# A nanobody against an S1 RNA-binding domain

The surface this nanobody covers is a face of β-strands and adjoining loops, where exposed aromatic and aliphatic side chains mix with polar ones. It belongs to an S1 RNA-binding domain-containing protein from Actinomycetes. Every structure and outcome here reflects a prediction model's view of the interface, not a laboratory measurement.

Target sequence: MDEPRVPLAAWQEFLSARAEGGVFEGEVVSVVPFGAFVEVGGGVHGLLHKSEWRTAPETGQTIRVRINQIDLDGRRVSLLPA

Starting nanobody: QVQLQESGGGLVQAGGSLRLSCAASGNTSSIVAMGWYRQAPGKEREFVASIDSFGNTDYADSVKGRFTISRDNAKNTVYLQMNSLKPEDTAVYYCAVSVLVPYRRGAVADYWGQGTQVTVSS

Backbone model:
């Protein structure tokens, strides 16, 4: 069975770098039907919901985001605009 | 590969209710969001509602307060409860899911259902 989660070391480094929250830059890697799929470092991804956009982002764009929720077991996040 | 099966469409009088279901099957372990779009005759397809794997929901302004999206995680099934239906809600409703593709950075695949007709008579 393929492991869908980011490697533990990358996840731990992500958490260490962002433990206090705050605003981060992320790269839009896909625009999907329900939002933008954004990479925020180390292979960690999150969805920025469509209703959170002021202007629709484009693939390749760097945007400012903040973490909304963290799924420790899934090693995933949800995102909000900064 | 993911297959989607929509159900619950039909004909209803204005003010009535319908509940749509969309069951996802196949390689569903990496679904990150599910939801609905709709398309009325002669119009562009428009967003209706979505729910992500955290349970966060999103709605189009035209349906807020009337439609509720929910998800049964164990069944990979998403539901759209549509209340206080209006003739303007008449459309083909399409289920969609977004799935993370393993082993490729940032790759996401989108899958669409065949659609289910909702008709609201005045």
């Amino acid at each position: 069975m393929d492991e869908p989660r980011v490697p533990l070391a990358a996840w731990q480094e992500f958490l260490s770098a962002r433990a206090e929250g705050g605003v981060f830059e992320g790269e839009v890697v896909s625009v999907v039907p329900f939002g933008a799929f954004v990479e925020v470092g180390g292979g960690v991804h999150g969805l920025l919901h469509k209703s959170e956009w002021r202007t629709a982002p484009e693939t390749g764009q760097t945007i400012r985001v903040r973490i909304n929720q963290i799924d420790l077991d899934g090693r995933r996040v949800s995102l909000l605009p900064a | 590969q993911v297959q989607l099966q929509e159900s619950g469409g039909g004909l209803v009088q204005a003010g009535g209710s319908l509940r749509l279901s969309c069951a996802a099957s196949g390689n569903t372990s990496s679904i990150v969001a599910m939801g609905w779009y709709r398309q009325a005759p002669g119009k562009e397809r428009e967003f209706v509602a979505s729910i992500d794997s955290f349970g966060n929901t999103d709605y189009a302004d035209s349906v807020k307060g009337r439609f509720t999206i929910s998800r049964d995680n164990a069944k990979n099934t998403v539901y759209l409860q549509m209340n206080s239906l209006k003739p303007e809600d008449t459309a083909v409703y399409y289920c969609a899911v977004s799935v993370l593709v393993p082993y490729r950075r940032g790759a996401v695949a989108d899958y669409w259902g065949q659609g289910t007709q909702v008709t609201v008579s005045s």

Numbering runs sequentially along each chain, without an antibody scheme. Changed residues always belong to the binder, and the residues they touch belong to the target. Each candidate is compared with the parent, the best design up to that point.

## The strand face and its rim

Q: Binder Ala33, in CDR1, packs against the target's Phe34. What does asparagine in place of Ala33 do?

A: Predicted binding is improved, and this candidate becomes the parent. Asn33 still meets Phe34, but the pose shifts. Binder Ser29 gains a backbone hydrogen bond to Arg76, binder Val32 reaches Phe34, and binder Asp52 reaches Leu47. Framework Tyr37 leaves the target's Pro33 and Phe34. The benefit probably comes from this reseating.

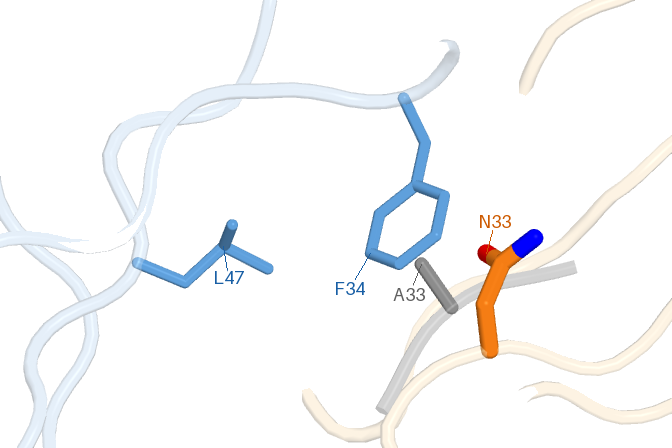
Asparagine in place of Ala33 near target Phe34 and Leu47, with the old side chain gray, the new one orange and target residues blue. Throughout, dashed lines are the polar contacts of just the one model drawn; the text follows the consensus of the predictions, so the two can differ.

Q: Binder Ser29 touches Arg5 and Arg76, Phe54 lies across Leu47, Gln69, Asp71 and Arg76 through Ser78, and Gly106 makes backbone hydrogen bonds to Ser30 and His45. What follows from glutamine in place of Ser29, alanine in place of Phe54 and asparagine in place of Gly106?

A: The candidate is far inferior by the score, with no reliable docking. Removing the broad contact of the Phe54 ring is a plausible cause, though the changes cannot be separated.

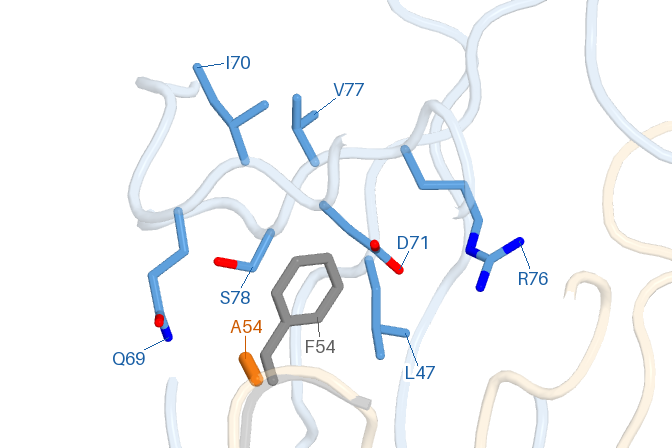
Alanine in place of Phe54, overlaid on the parent's pose, near target Leu47, Gln69, Asp71 and Arg76.

Q: In CDR3, Arg105 forms salt bridges with the target's Glu27 and Glu39 and packs on its Val29, while Ala107 has no lasting partner. How do glycine in place of Arg105 and lysine in place of Ala107 fare?

A: Predicted binding is essentially unchanged, so the parent stays. Gly105 only grazes Val29, Lys107 finds no partner, and binder Phe54 and Gly106 each lose a backbone hydrogen bond. The salt bridges seem dispensable, perhaps because water competes well for exposed charges.

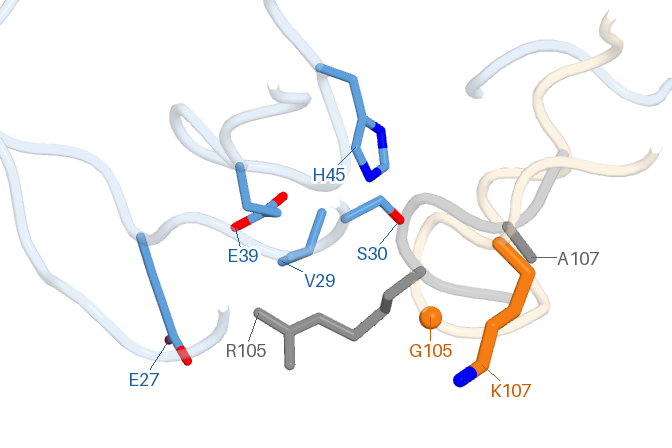
Glycine in place of Arg105 and lysine in place of Ala107, near target Glu27, Val29 and Glu39.

Q: Binder Val32 touches Phe34, Phe37 and Arg76, Asn33 touches Phe34, and Val108 touches the target's Val32 and Phe37. What about methionine in place of Val32, leucine in place of Asn33 and phenylalanine in place of Val108?

A: This candidate is predicted to bind worse. Met32 and Leu33 reach Leu47, and Phe108 spreads to Val29, Ser30 and His45. The pose shifts, however, restoring the contacts of binder Tyr37 while binder Ile31 and Phe54 lose backbone hydrogen bonds. The added bulk may prevent close seating.

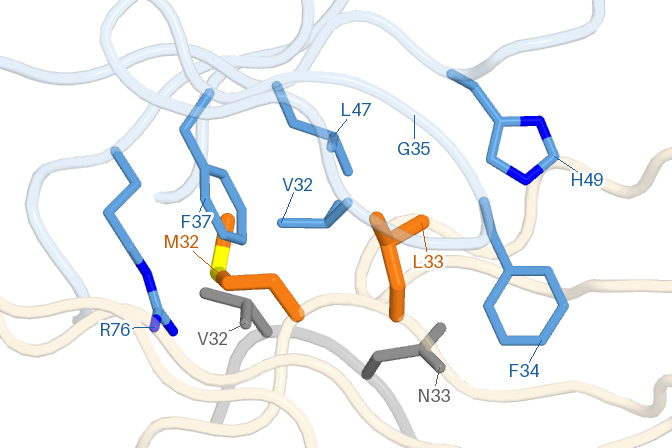
Methionine in place of Val32 and leucine in place of Asn33, near target Phe34, Phe37, Leu47 and Arg76.

## CDR3 and the neighbouring loops

Q: Binder Val101 has no steady contact with the target. What is the effect of phenylalanine in place of Val101?

A: Predicted binding is sharply reduced, and the model cannot place the binder with confidence. The contacts offer no explanation.

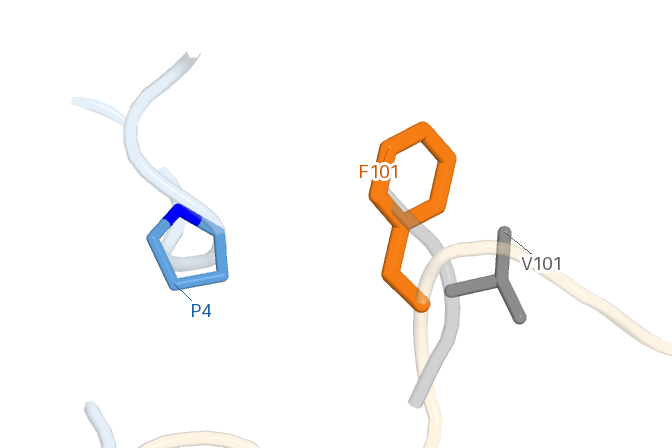
Phenylalanine in place of Val101, overlaid on the parent's pose, near target Pro4.

Q: The parent still has its unengaged Val101 and Ala107 and its salt-bridging Arg105. What happens with phenylalanine in place of Val101, glycine in place of Arg105 and lysine in place of Ala107 together?

A: The combination is superior by the score and becomes the parent. Phe101 brushes the target's Asp2, and binder Tyr103 gains packing on Val6, although the salt bridges and two backbone hydrogen bonds go. Neither part helped separately. Perhaps glycine's flexibility lets the loop accommodate the new ring.

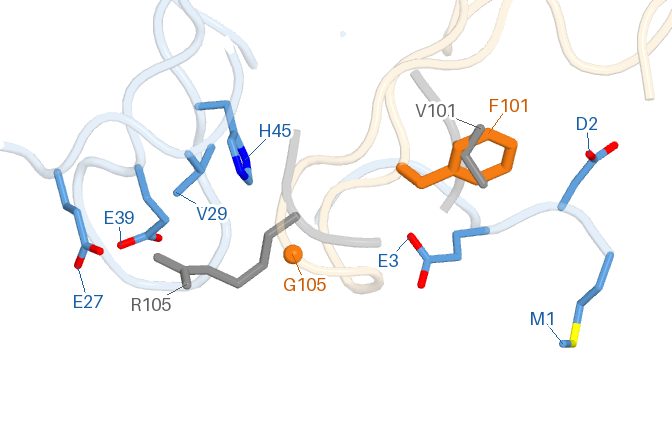
Glycine in place of Arg105 and phenylalanine in place of Val101, near target Asp2, Glu27, Val29 and Glu39.

Q: Binder Val32 rests on Phe34, Phe37 and Arg76, Asp52 on Leu47, and Phe54 on Leu47 and the strands around it. How do tyrosine in place of Val32, serine in place of Asp52 and asparagine in place of Phe54 compare?

A: The candidate is predicted to bind much worse and has no credible pose. Losing the Phe54 ring is again a suspect, as is crowding by Tyr32.

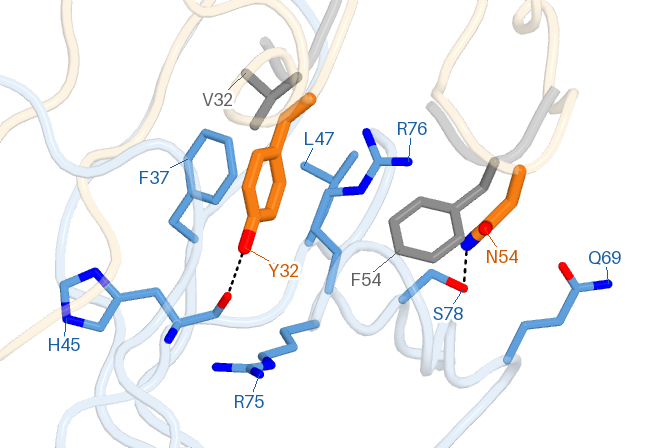
Asparagine in place of Phe54 and tyrosine in place of Val32, near target Phe37, Leu47, Gln69 and Arg76.

Q: Binder Val108 packs against the target's Val32 and Phe37. What does threonine in place of Val108 do?

A: Predicted binding is greatly reduced. Thr108 keeps Phe37 but loses the target's Val32. Threonine has nearly valine's shape, so the likely cost is a hydroxyl where this greasy patch favors a methyl.

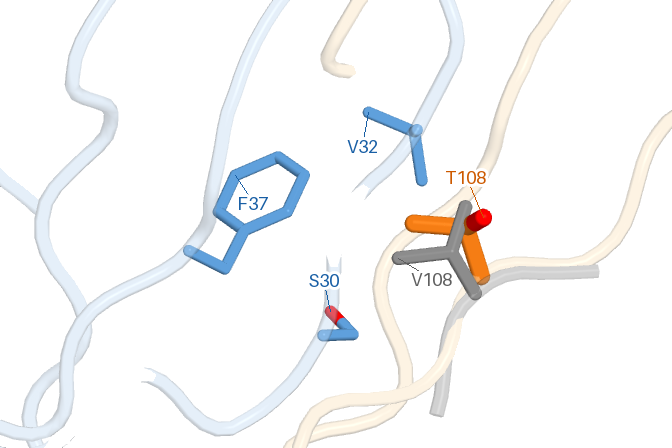
Threonine in place of Val108, near target Ser30, Val32 and Phe37.

Q: Binder Asn33 sits on Phe34, and Tyr103 lies against Val6, Pro7 and Gly43. What comes of arginine in place of Asn33 with isoleucine in place of Tyr103?

A: By the score this pair is far inferior, and its placement is uncertain. A long charged side chain may fit poorly beside Phe34, or branched isoleucine may fail to replace a flat ring.

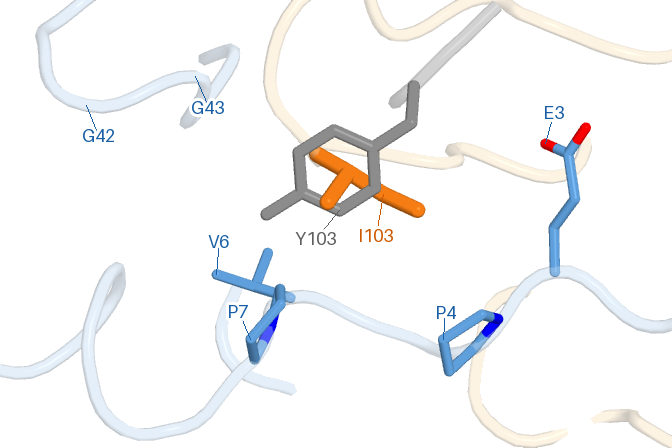
Isoleucine in place of Tyr103, near target Val6, Pro7 and Gly43.

## From the strands to the N-terminal segment

Q: Binder Ser29 hydrogen-bonds through its backbone to Arg76, Asn33 touches Phe34, and Asn56 touches His49. What about tyrosine in place of Ser29, valine in place of Asn33 and isoleucine in place of Asn56?

A: Predicted binding is reduced. Val33 adds Leu47 and Ile56 keeps His49, but Tyr29 merely skims Arg5, and binder positions 29 and 31 both lose their bonds to Arg76. Binder Tyr37 returns to the target's Pro33 and Phe34, suggesting that the earlier reseating is partly undone.

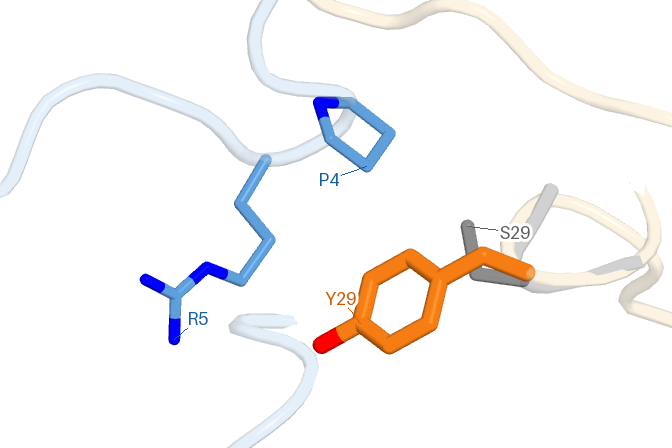
Tyrosine in place of Ser29, with the parent overlaid on the new pose, near target Pro4 and Arg5.

Q: Binder Ser53 lightly touches Asp71 and Arg76, Tyr103 covers Val6, Pro7 and Gly43, and Gly105 grazes Val29. How do glutamate in place of Ser53, phenylalanine in place of Tyr103 and isoleucine in place of Gly105 fare?

A: This candidate is predicted to bind far worse, with no dependable pose. Glu53 could be repelled by the target's Asp71, and Ile105 could stiffen CDR3, but no single change is isolated.

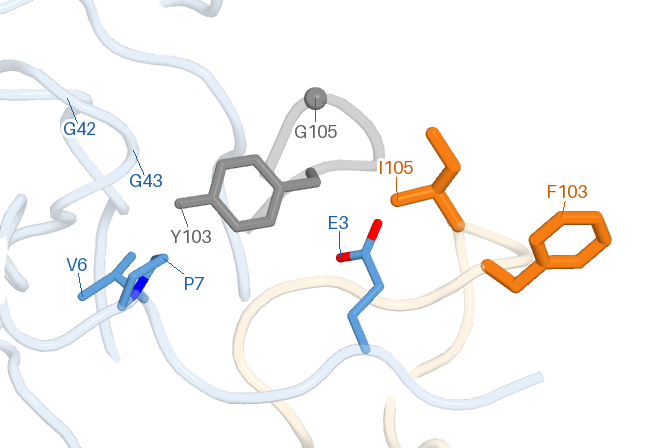
Phenylalanine in place of Tyr103 and isoleucine in place of Gly105, overlaid on the parent's pose, near target Val6, Pro7 and Gly43.

Q: The backbone of binder Gly106 hydrogen-bonds to the target's Ser30. What is the result of valine in place of Gly106?

A: It is far inferior by the score. Val106 packs on Val29 and His45, but the hydrogen bond disappears and binder Phe54 leaves Leu47. The loop probably needs glycine's small size or backbone freedom here.

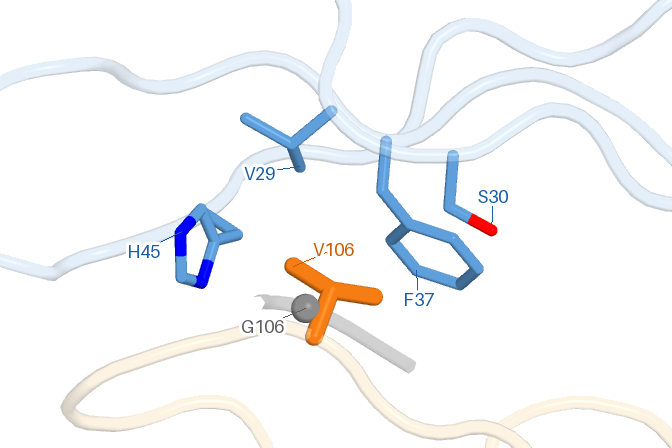
Valine in place of Gly106, near target Val29, Ser30 and His45.

Q: Binder Asp58 forms a salt bridge with Lys50, while Phe101 and Pro102 lightly touch the target's N-terminal segment. What follows from asparagine in place of Asp58, methionine in place of Phe101 and glutamine in place of Pro102?

A: Predicted binding is strongly reduced. All three new residues make only faint contact. The salt bridge is gone, binder Ile31 loses its bond to Arg76, and Phe54 leaves Leu47. Losing the charge or proline's rigidity could each contribute.

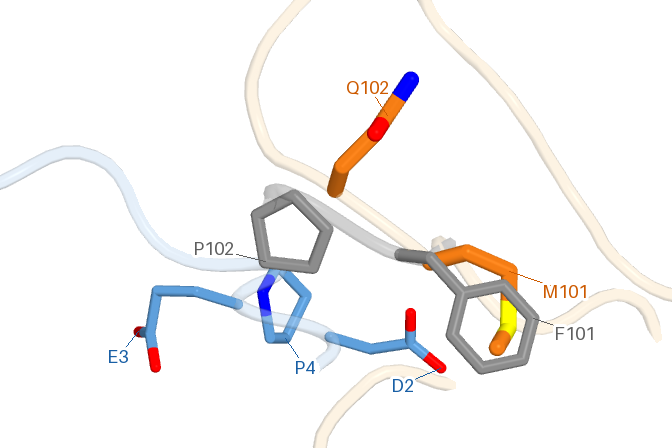
Glutamine in place of Pro102 and methionine in place of Phe101, with the parent overlaid on the new pose, near target Asp2, Glu3 and Pro4.

Q: Binder Tyr103 packs on Val6, Pro7 and Gly43. What does threonine in place of Tyr103 do?

A: The candidate is predicted to bind much worse, and no convincing complex emerges. Threonine is probably too short and polar to cover this patch.

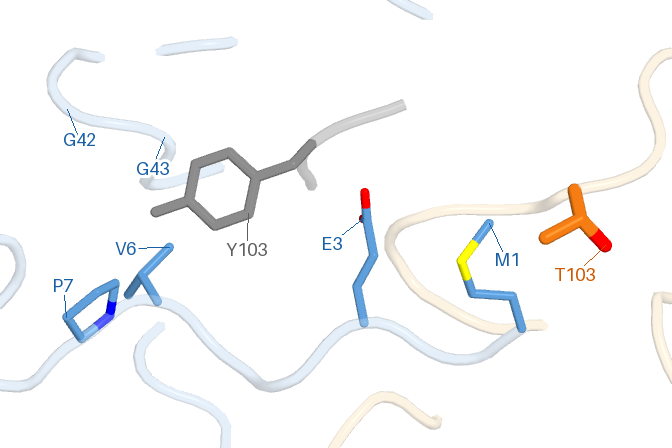
Threonine in place of Tyr103, overlaid on the parent's pose, near target Val6, Pro7 and Gly43.

Q: Binder Asn56 touches His49, and Leu100 packs on Phe37 and His45. How do histidine in place of Asn56 and lysine in place of Leu100 compare?

A: The pair is inferior by the score. His56 keeps His49, and Lys100 hydrogen-bonds to His45 while staying on Phe37. Yet the pose shifts, and the binder's Val32, Phe54 and Gly106 lose Arg76, Leu47 and Ser30 respectively. A charge beside Phe37 may be the trouble, though His56 could share the blame.

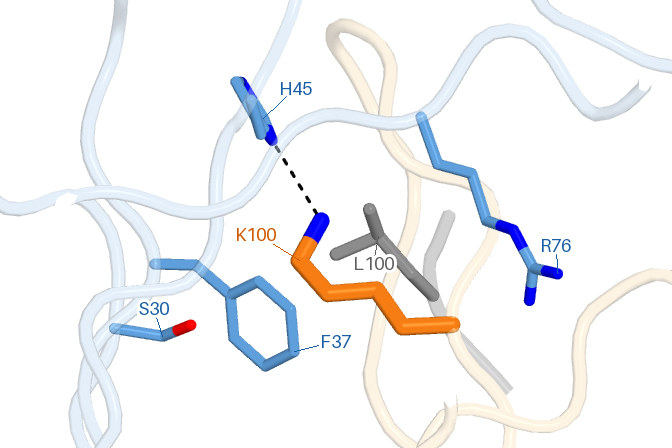
Lysine in place of Leu100, near target Ser30, Phe37 and His45.

## The edges of the interface

Q: Binder Ser53, in CDR2, only brushes Asp71 and Arg76. What happens with tyrosine in place of Ser53?

A: Predicted binding is greatly reduced. Tyr53 packs on Arg76 and hydrogen-bonds to the backbone of Val77, but neighbouring binder Phe54 comes off Leu47. The new ring appears to displace a more valuable contact.

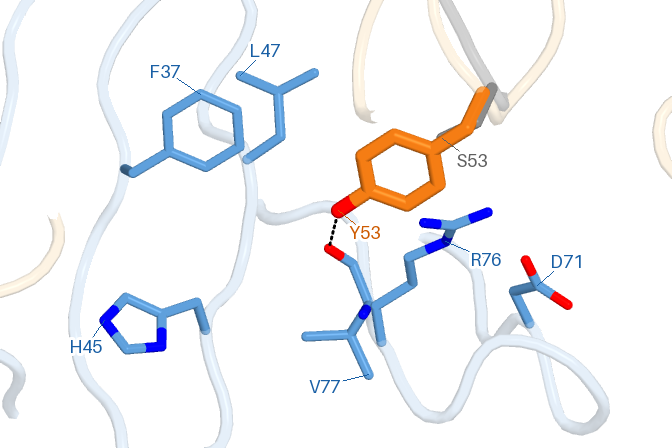
Tyrosine in place of Ser53, near target Leu47, Asp71, Arg76 and Val77.

Q: Binder Tyr103 rests on Val6, Pro7 and Gly43, and Ala109 has no steady partner. What about phenylalanine in place of Tyr103 with glutamate in place of Ala109?

A: This candidate is predicted to bind better and becomes the parent. Phe103 keeps those contacts and adds packing and a backbone hydrogen bond with Glu3, while binder Asn27 reaches Asp2. Dropping the hydroxyl may let the ring settle closer. Glu109 finds no partner, but an indirect contribution remains possible.

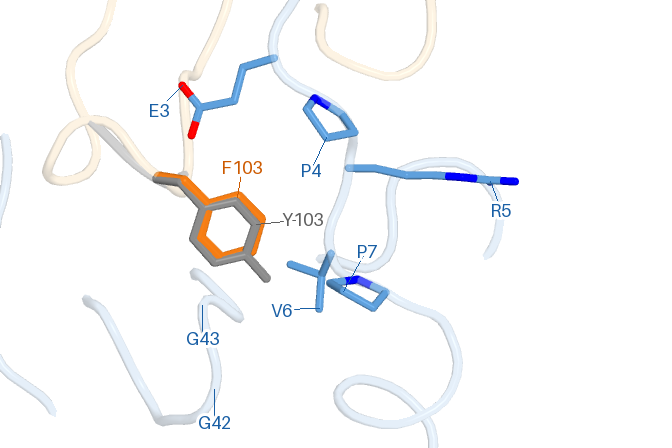
Phenylalanine in place of Tyr103, near target Glu3, Val6, Pro7 and Gly43.

Q: Binder Asn33 touches Phe34, and Gly105 skims the target's Val29 and Ser30. How do methionine in place of Asn33 and aspartate in place of Gly105 fare?

A: Predicted binding is reduced. Both new residues keep the same partners, and binder Asn27 loses Asp2. The contacts explain little, though Asp105 may be unwelcome near the target's Glu27 and Glu39.

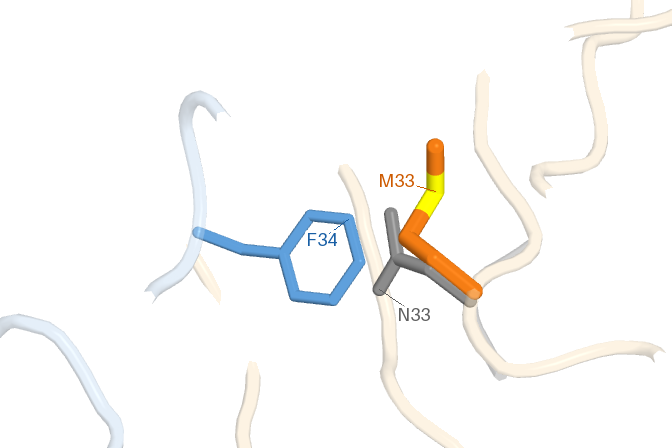
Methionine in place of Asn33, near target Phe34.

Q: In this parent, binder Ser53 still brushes Asp71 and Arg76. What does tyrosine in place of Ser53 do here?

A: Once more it is far inferior by the score. Tyr53 packs on Arg76, which binder Val32 loses, and binder Phe54 trades Leu47 for Ile70. The repeated loss of Leu47 supports crowding as the cause.

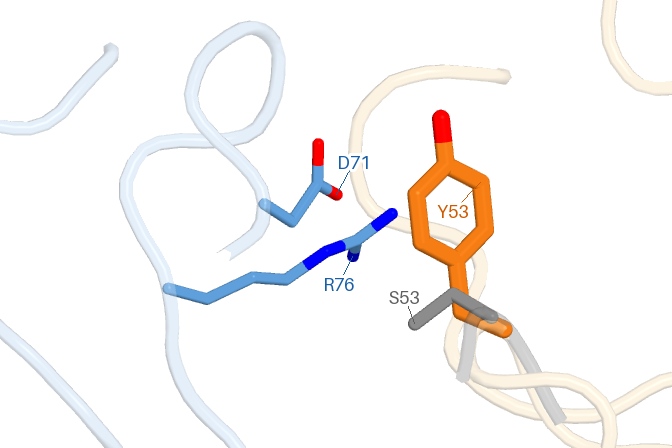
Tyrosine in place of Ser53, near target Asp71 and Arg76.

## The whole interface

The best design carries Asn33, Phe101, Phe103, Gly105, Lys107 and Glu109. It is predicted to bind far better than the starting nanobody, with a confidently modelled interface.

Its sequence: QVQLQESGGGLVQAGGSLRLSCAASGNTSSIVNMGWYRQAPGKEREFVASIDSFGNTDYADSVKGRFTISRDNAKNTVYLQMNSLKPEDTAVYYCAVSVLFPFRGGKVEDYWGQGTQVTVSS

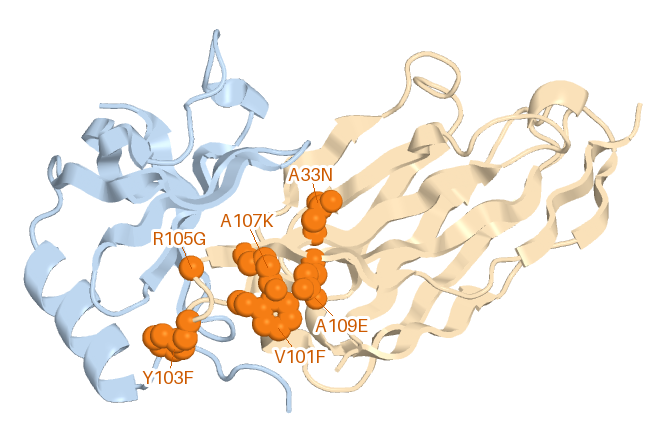
The final complex, with the target pale blue, the binder pale orange and side chains that differ from the start as orange spheres.

The predictions favor compact nonpolar side chains at binder positions 32, 100 and 108 around the target's Phe37, with asparagine at 33 beside Phe34. They favor aromatic rings at two flanking sites: binder Phe54 over Leu47 and the adjacent strands, and binder Phe103 against Glu3, Val6, Pro7 and Gly43. The best model also holds backbone hydrogen bonds from binder Ser29 and Ile31 to Arg76 and from Gly106 to Ser30. Binder Asp58 and Arg104 form salt bridges with Lys50 and Glu3.

The predictions disfavor bulk at binder positions 53 and 106, a polar side chain at 108, and loss of the ring at 103. Evidence for keeping Phe54 and Leu100 comes only from combined changes, and Phe101 is favored only alongside Gly105 and Lys107. On this surface, a new contact tends not to pay when it dislodges the packing and backbone bonds around it.